# Tuning a minibinder against a Bacteroidota RNA methyltransferase

The surface this binder covers is a set of strands and their flanking loops on an RNA methyltransferase from Bacteroidota. It is rich in methionines and aromatic side chains, with lysines and arginines in the surrounding loops.

Target sequence: MAYDEFLADRARRYLNQKSVCFTEKKMIGGLCFMVNDKMCFGMHIDKNTDSSLLMARIGIDKYEEALTKPHCSEMNFTGRSMKGYVFVSAEGIDTDKELEFWLQLCLDYNPLAKKSKKRIPKKK

Starting binder, 65 residues: PSESELKKMSKEELIEIVKELLEEAEGYEDDEVEFYAIWFNQFPNQFSKEELIQLIEILREVLNQ

The binder lays its third helix across this surface, assisted by nearby loops and its fourth helix. All structures and binding effects here are computed, not measured in a laboratory. Each variant carries one mutation in the binder and is compared with the incumbent, the best design so far.

1. Asn41Tyr replaces a third-helix residue that rests against the target's Phe77. The modelled interface is about as good as before. Tyrosine keeps that contact and reaches the target's Arg80, to no evident advantage.

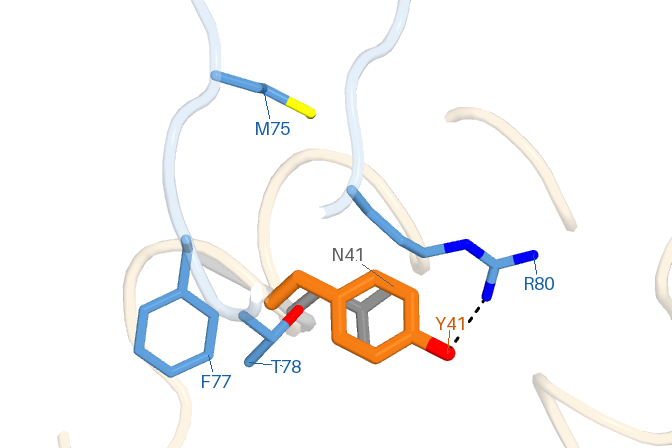
Asn41Tyr near the target's Phe77 and Arg80, with the old side chain gray, the new one orange and target residues blue. Here and below, any dashes link polar atoms that lie close in one sampled model; the text counts only contacts that most of the models share.

2. Glu57Leu alters a fourth-helix position with no lasting target contact. The calculation is indifferent. Leucine does not engage the target either, which probably explains why losing the charge matters little.

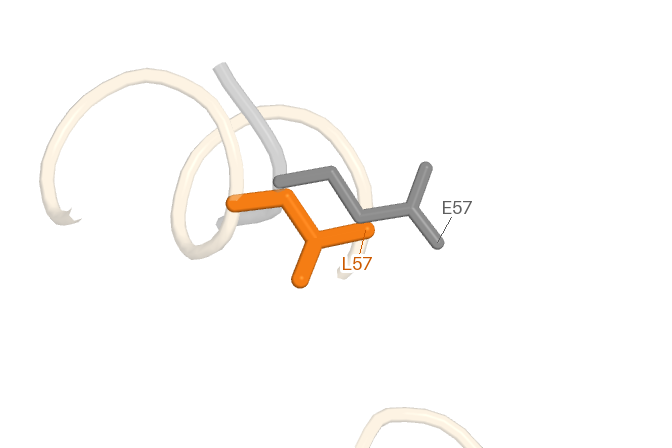
Glu57Leu, with no target residue close enough to draw.

3. Gly27Trp puts a bulky ring at a loop position that has no stable contact with the target. Predicted binding stays level. Small shifts occur elsewhere, but the tryptophan finds no steady partner.

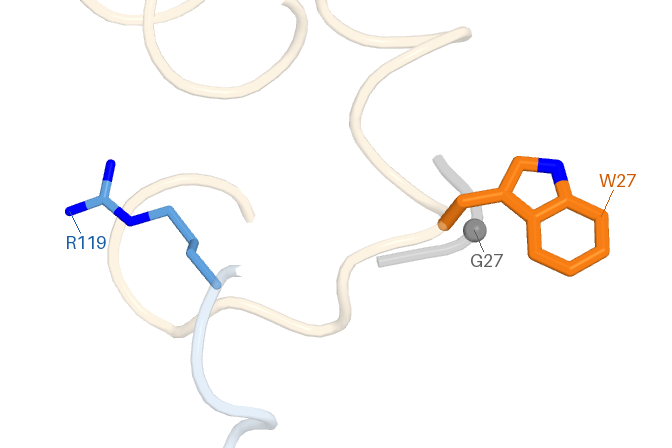
Gly27Trp with the target's Arg119.

4. Gly27Ser gives the same uninvolved glycine a small polar side chain. The calculation has no preference. Serine also stays free of the target, suggesting that this position tolerates very different sizes.

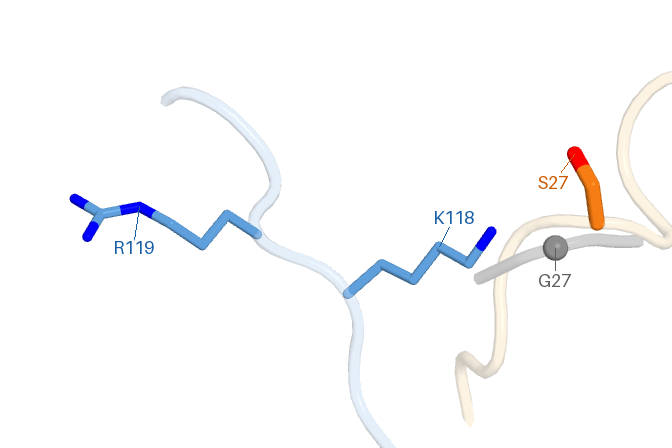
Gly27Ser with the target's Lys118 and Arg119.

5. Asn41Gln lengthens the amide that lies against the target's Phe77. The complex is predicted to be about equally stable. Glutamine only brushes the target's Phe77, Thr78 and Arg80; together with the tyrosine result, this suggests an undemanding edge position.

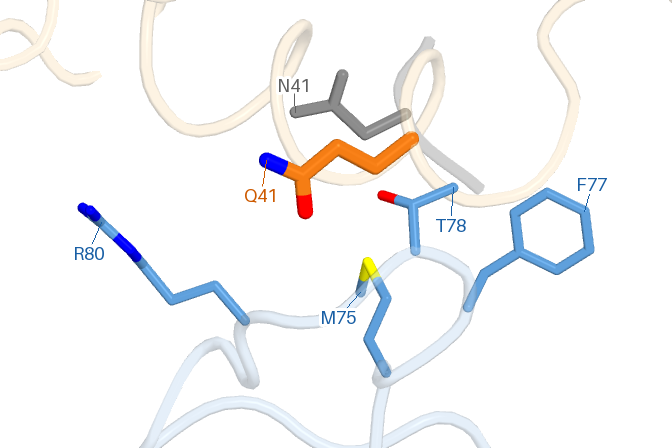
Asn41Gln beside the target's Phe77, Thr78 and Arg80.

6. Glu26Met removes a loop glutamate that leans on the target's Arg80 and forms a salt bridge with it. The modelled interface holds steady. Methionine settles against the target's Phe77 and Met82 instead, so nonpolar contact may offset the lost charge pair.

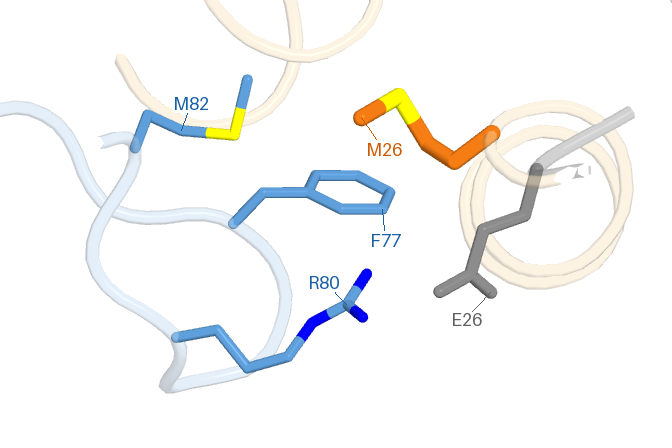
Glu26Met with the target's Phe77, Arg80 and Met82.

7. Trp39Ile shrinks a third-helix residue that contacts the target's Met43, His44 and Met55. Expected binding is essentially unchanged. Isoleucine retains the latter two, while the binder's Leu22, Glu23 and Glu26 gain contacts around the target's Phe77 and Thr78, perhaps compensating for the missing ring.

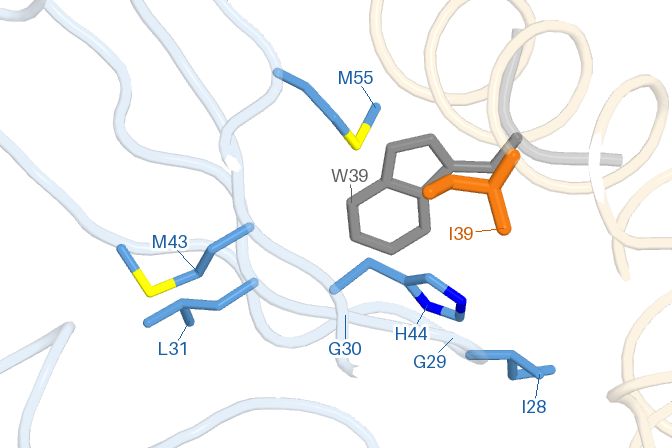
Trp39Ile near the target's Met43, His44 and Met55.

8. Tyr36His changes a third-helix residue that sits against the target's Met27 and Ile28 and hydrogen-bonds to the latter's backbone. The calculation favors neither version. Histidine preserves these interactions, so a smaller polar ring seems sufficient. The starting design is still the incumbent.

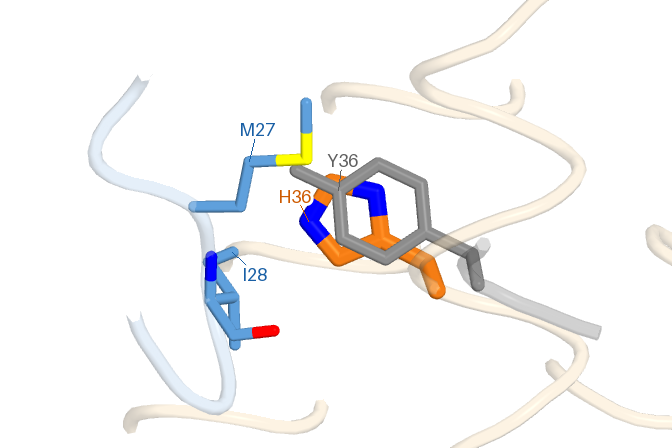
Tyr36His with the target's Met27 and Ile28.

9. Phe35Trp enlarges a third-helix ring nestled among the target's Met27, Cys32, Met39 and Met55. The modelled interface improves, and this variant becomes the incumbent. Tryptophan keeps those neighbors, adds the target's Gly30, Leu31 and Gly42, and hydrogen-bonds to the backbone of its Ile28. The glycines likely leave room for the larger ring, whose NH offers a donor that phenylalanine lacks. Meanwhile, the binder's Asp31 trades the target's Met39 for Lys25 and Met34.

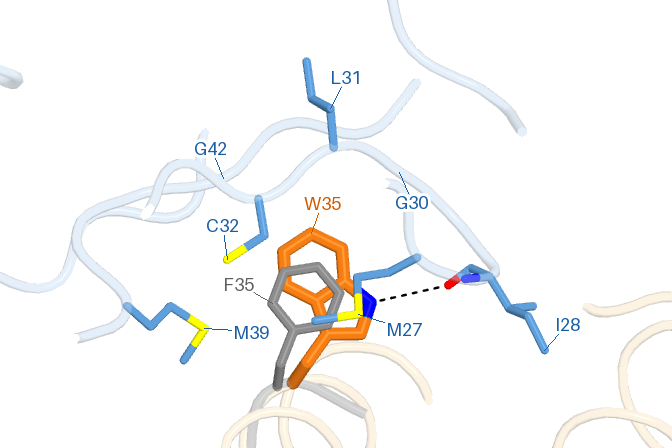
Phe35Trp among the target's Met27, Ile28, Gly30, Leu31, Cys32, Met39 and Gly42.

10. Glu34Thr shortens the neighboring residue, which in the incumbent touches the target's Met39 and Tyr85 and hydrogen-bonds to that tyrosine. This is predicted to stabilize the complex greatly, and the new incumbent carries both Thr34 and Trp35. Threonine keeps the packing without the hydrogen bond. The binder's Asp31 returns to the target's Met39, bonding to its backbone, and regains a salt bridge with the target's Arg57. A compact, uncharged residue plausibly suits this partly nonpolar spot and lets the aspartate settle beside Trp35.

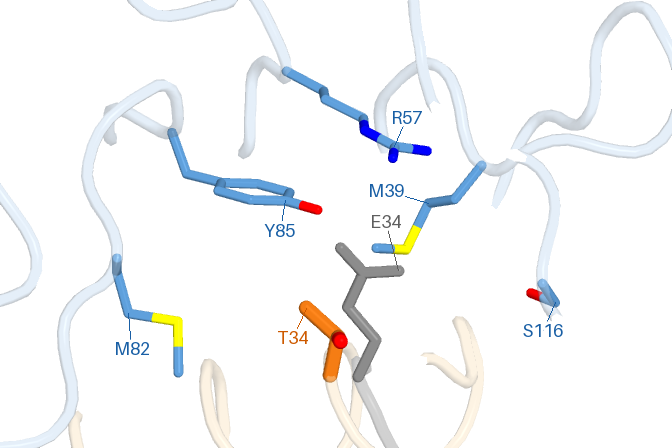
Glu34Thr with the target's Met39, Arg57, Tyr85 and Ser116.

11. Trp39Met replaces a ring that now spans the target's His44, Leu53, Met55 and Phe87. The modelled interface deteriorates sharply. Methionine touches only the target's Gly29 and His44, leaving the hydrophobic cluster. Isoleucine was tolerated here, but it kept hold of the target's Met55 and was tested on the starting design. The difference may reflect side-chain shape or the changed surroundings.

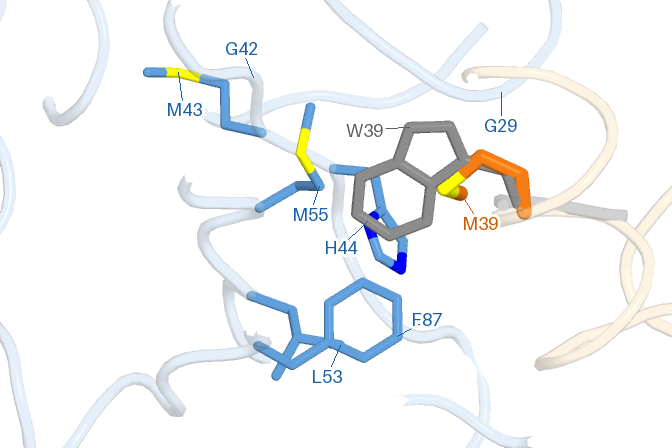
Trp39Met near the target's Gly29, His44, Leu53, Met55 and Phe87.

12. Leu55Tyr enlarges a fourth-helix residue that only grazes the target's Ile28. The variant is expected to be a much weaker binder. Tyrosine makes fuller contact with that isoleucine, but the binder's Glu51 loses its hold on the target's Met1. The ring may disturb how the binder's helices fit together.

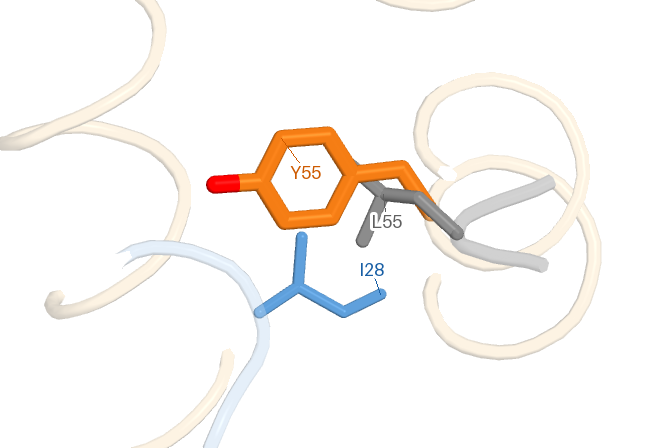
Leu55Tyr beside the target's Ile28.

13. Ala37Arg adds a long, charged side chain at a third-helix position without a consistent target contact. Predicted stability hardly moves. Arginine merely skims the target's Phe77 and Met82, apparently too lightly to matter.

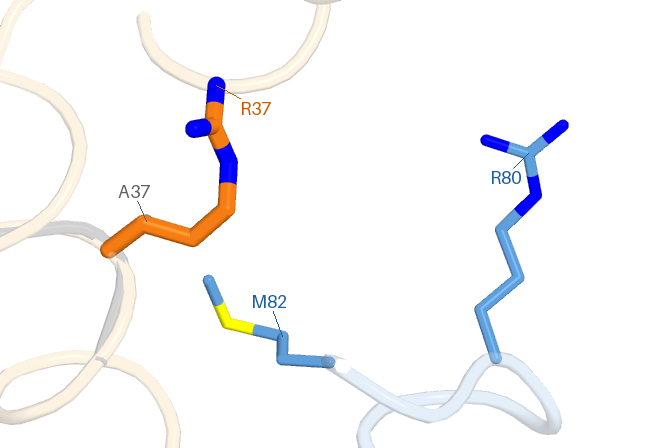
Ala37Arg with the target's Arg80 and Met82.

14. Gln46Trp replaces a loop residue that hydrogen-bonds to the target's His44, Asp46 and Lys47. It is disfavored by the calculation. Tryptophan lies along the target from His44 to Lys47, but only the bond made by its own backbone survives, and the binder's Phe43 loses contact with the target's His44 and Asp46. Bulk seems a poor substitute for an amide on this polar patch.

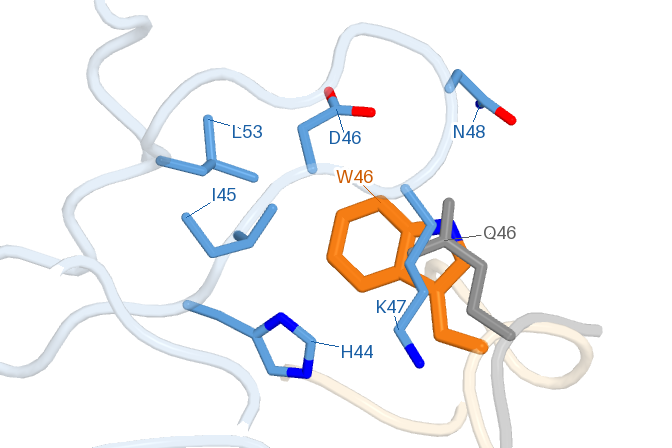
Gln46Trp alongside the target's His44, Ile45, Asp46 and Lys47.

15. Leu55Ser makes the leucine at the fringe of the target's Ile28 small and polar. The mutation is predicted to destabilize the complex severely. Serine grazes the same residue, so the contacts do not explain the loss. Since tyrosine also fares badly, leucine may be the right size and character to support the binder's own fold.

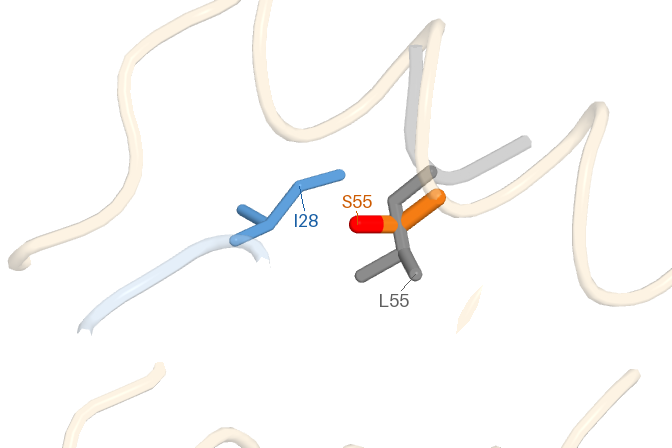
Leu55Ser beside the target's Ile28.

16. Ala37Ile puts a branched hydrophobic group where alanine has no steady partner on the target. The modelled interface neither improves nor deteriorates appreciably. Isoleucine makes only glancing contact with the target's Phe77, so, like arginine, it probably contributes little.

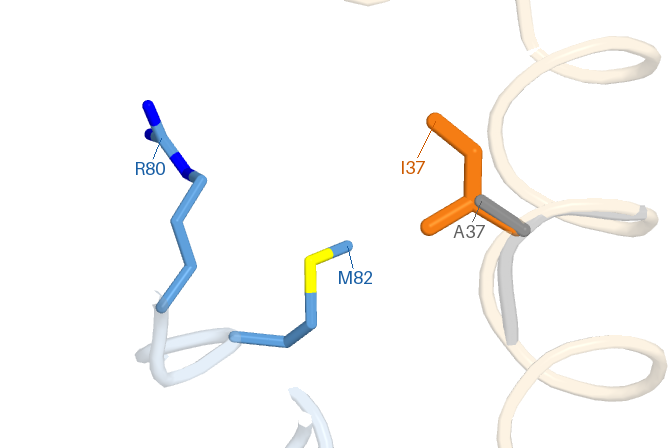
Ala37Ile with the target's Arg80 and Met82.

17. Val62Thr introduces a hydroxyl at a fourth-helix position lacking regular target contact. Expected binding remains about the same. Threonine meets the target's Arg119, and the binder's Asp30 and Glu32 form salt bridges with the target's Arg119 and Lys25, respectively. These pairs may be too exposed to add much.

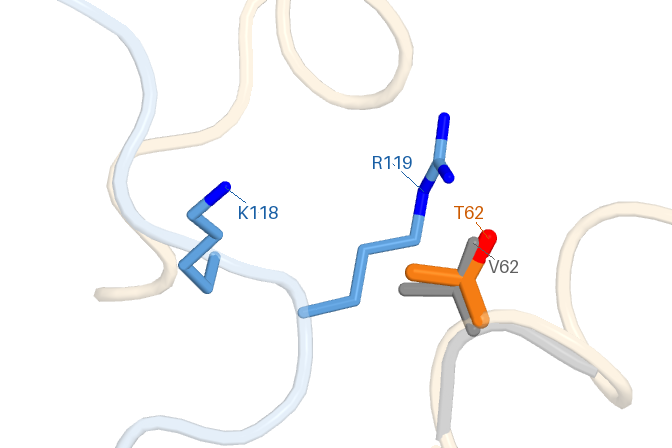
Val62Thr with the target's Lys118 and Arg119.

The best design overall is variant 10, which combines Phe35Trp and Glu34Thr. The calculation favors it strongly over the start and gives a confident model of its interface.

Final sequence: PSESELKKMSKEELIEIVKELLEEAEGYEDDEVTWYAIWFNQFPNQFSKEELIQLIEILREVLNQ

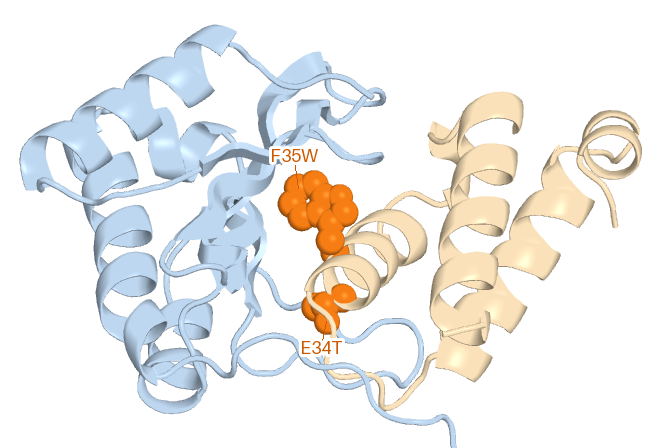
The final complex, with the target pale blue, the binder pale orange and the side chains that differ from the start as orange spheres.

What does this target want? The predictions favor a hydrophobic helix face with polar anchors at either end. At binder position 35 they favor tryptophan, which fills the space around the target's Met27, Cys32 and Met55 and bonds to the backbone of Ile28. Beside it, position 34 does better with compact threonine than with glutamate. In this setting, position 39 is best left as tryptophan, covering the target's Leu53, Met55 and Phe87.

At one end, the binder's Gln46 supplies hydrogen bonds to the target's His44, Asp46 and Lys47. At the other, the binder's Asp31 engages the target's Met39, Arg57 and Ser116. That aspartate was never mutated, nor were the binder's Ile38 and Phe43, so their roles rest on modelled contacts alone.

The predictions argue against methionine at binder position 39, a bulky ring at 46, and either tyrosine or serine in place of Leu55, however little that leucine touches the target. The mutations tried at 26, 27, 36, 37, 41, 57 and 62 make little computed difference, even when they add contacts. Fit within the hydrophobic center appears to matter more than extra reach at the rim.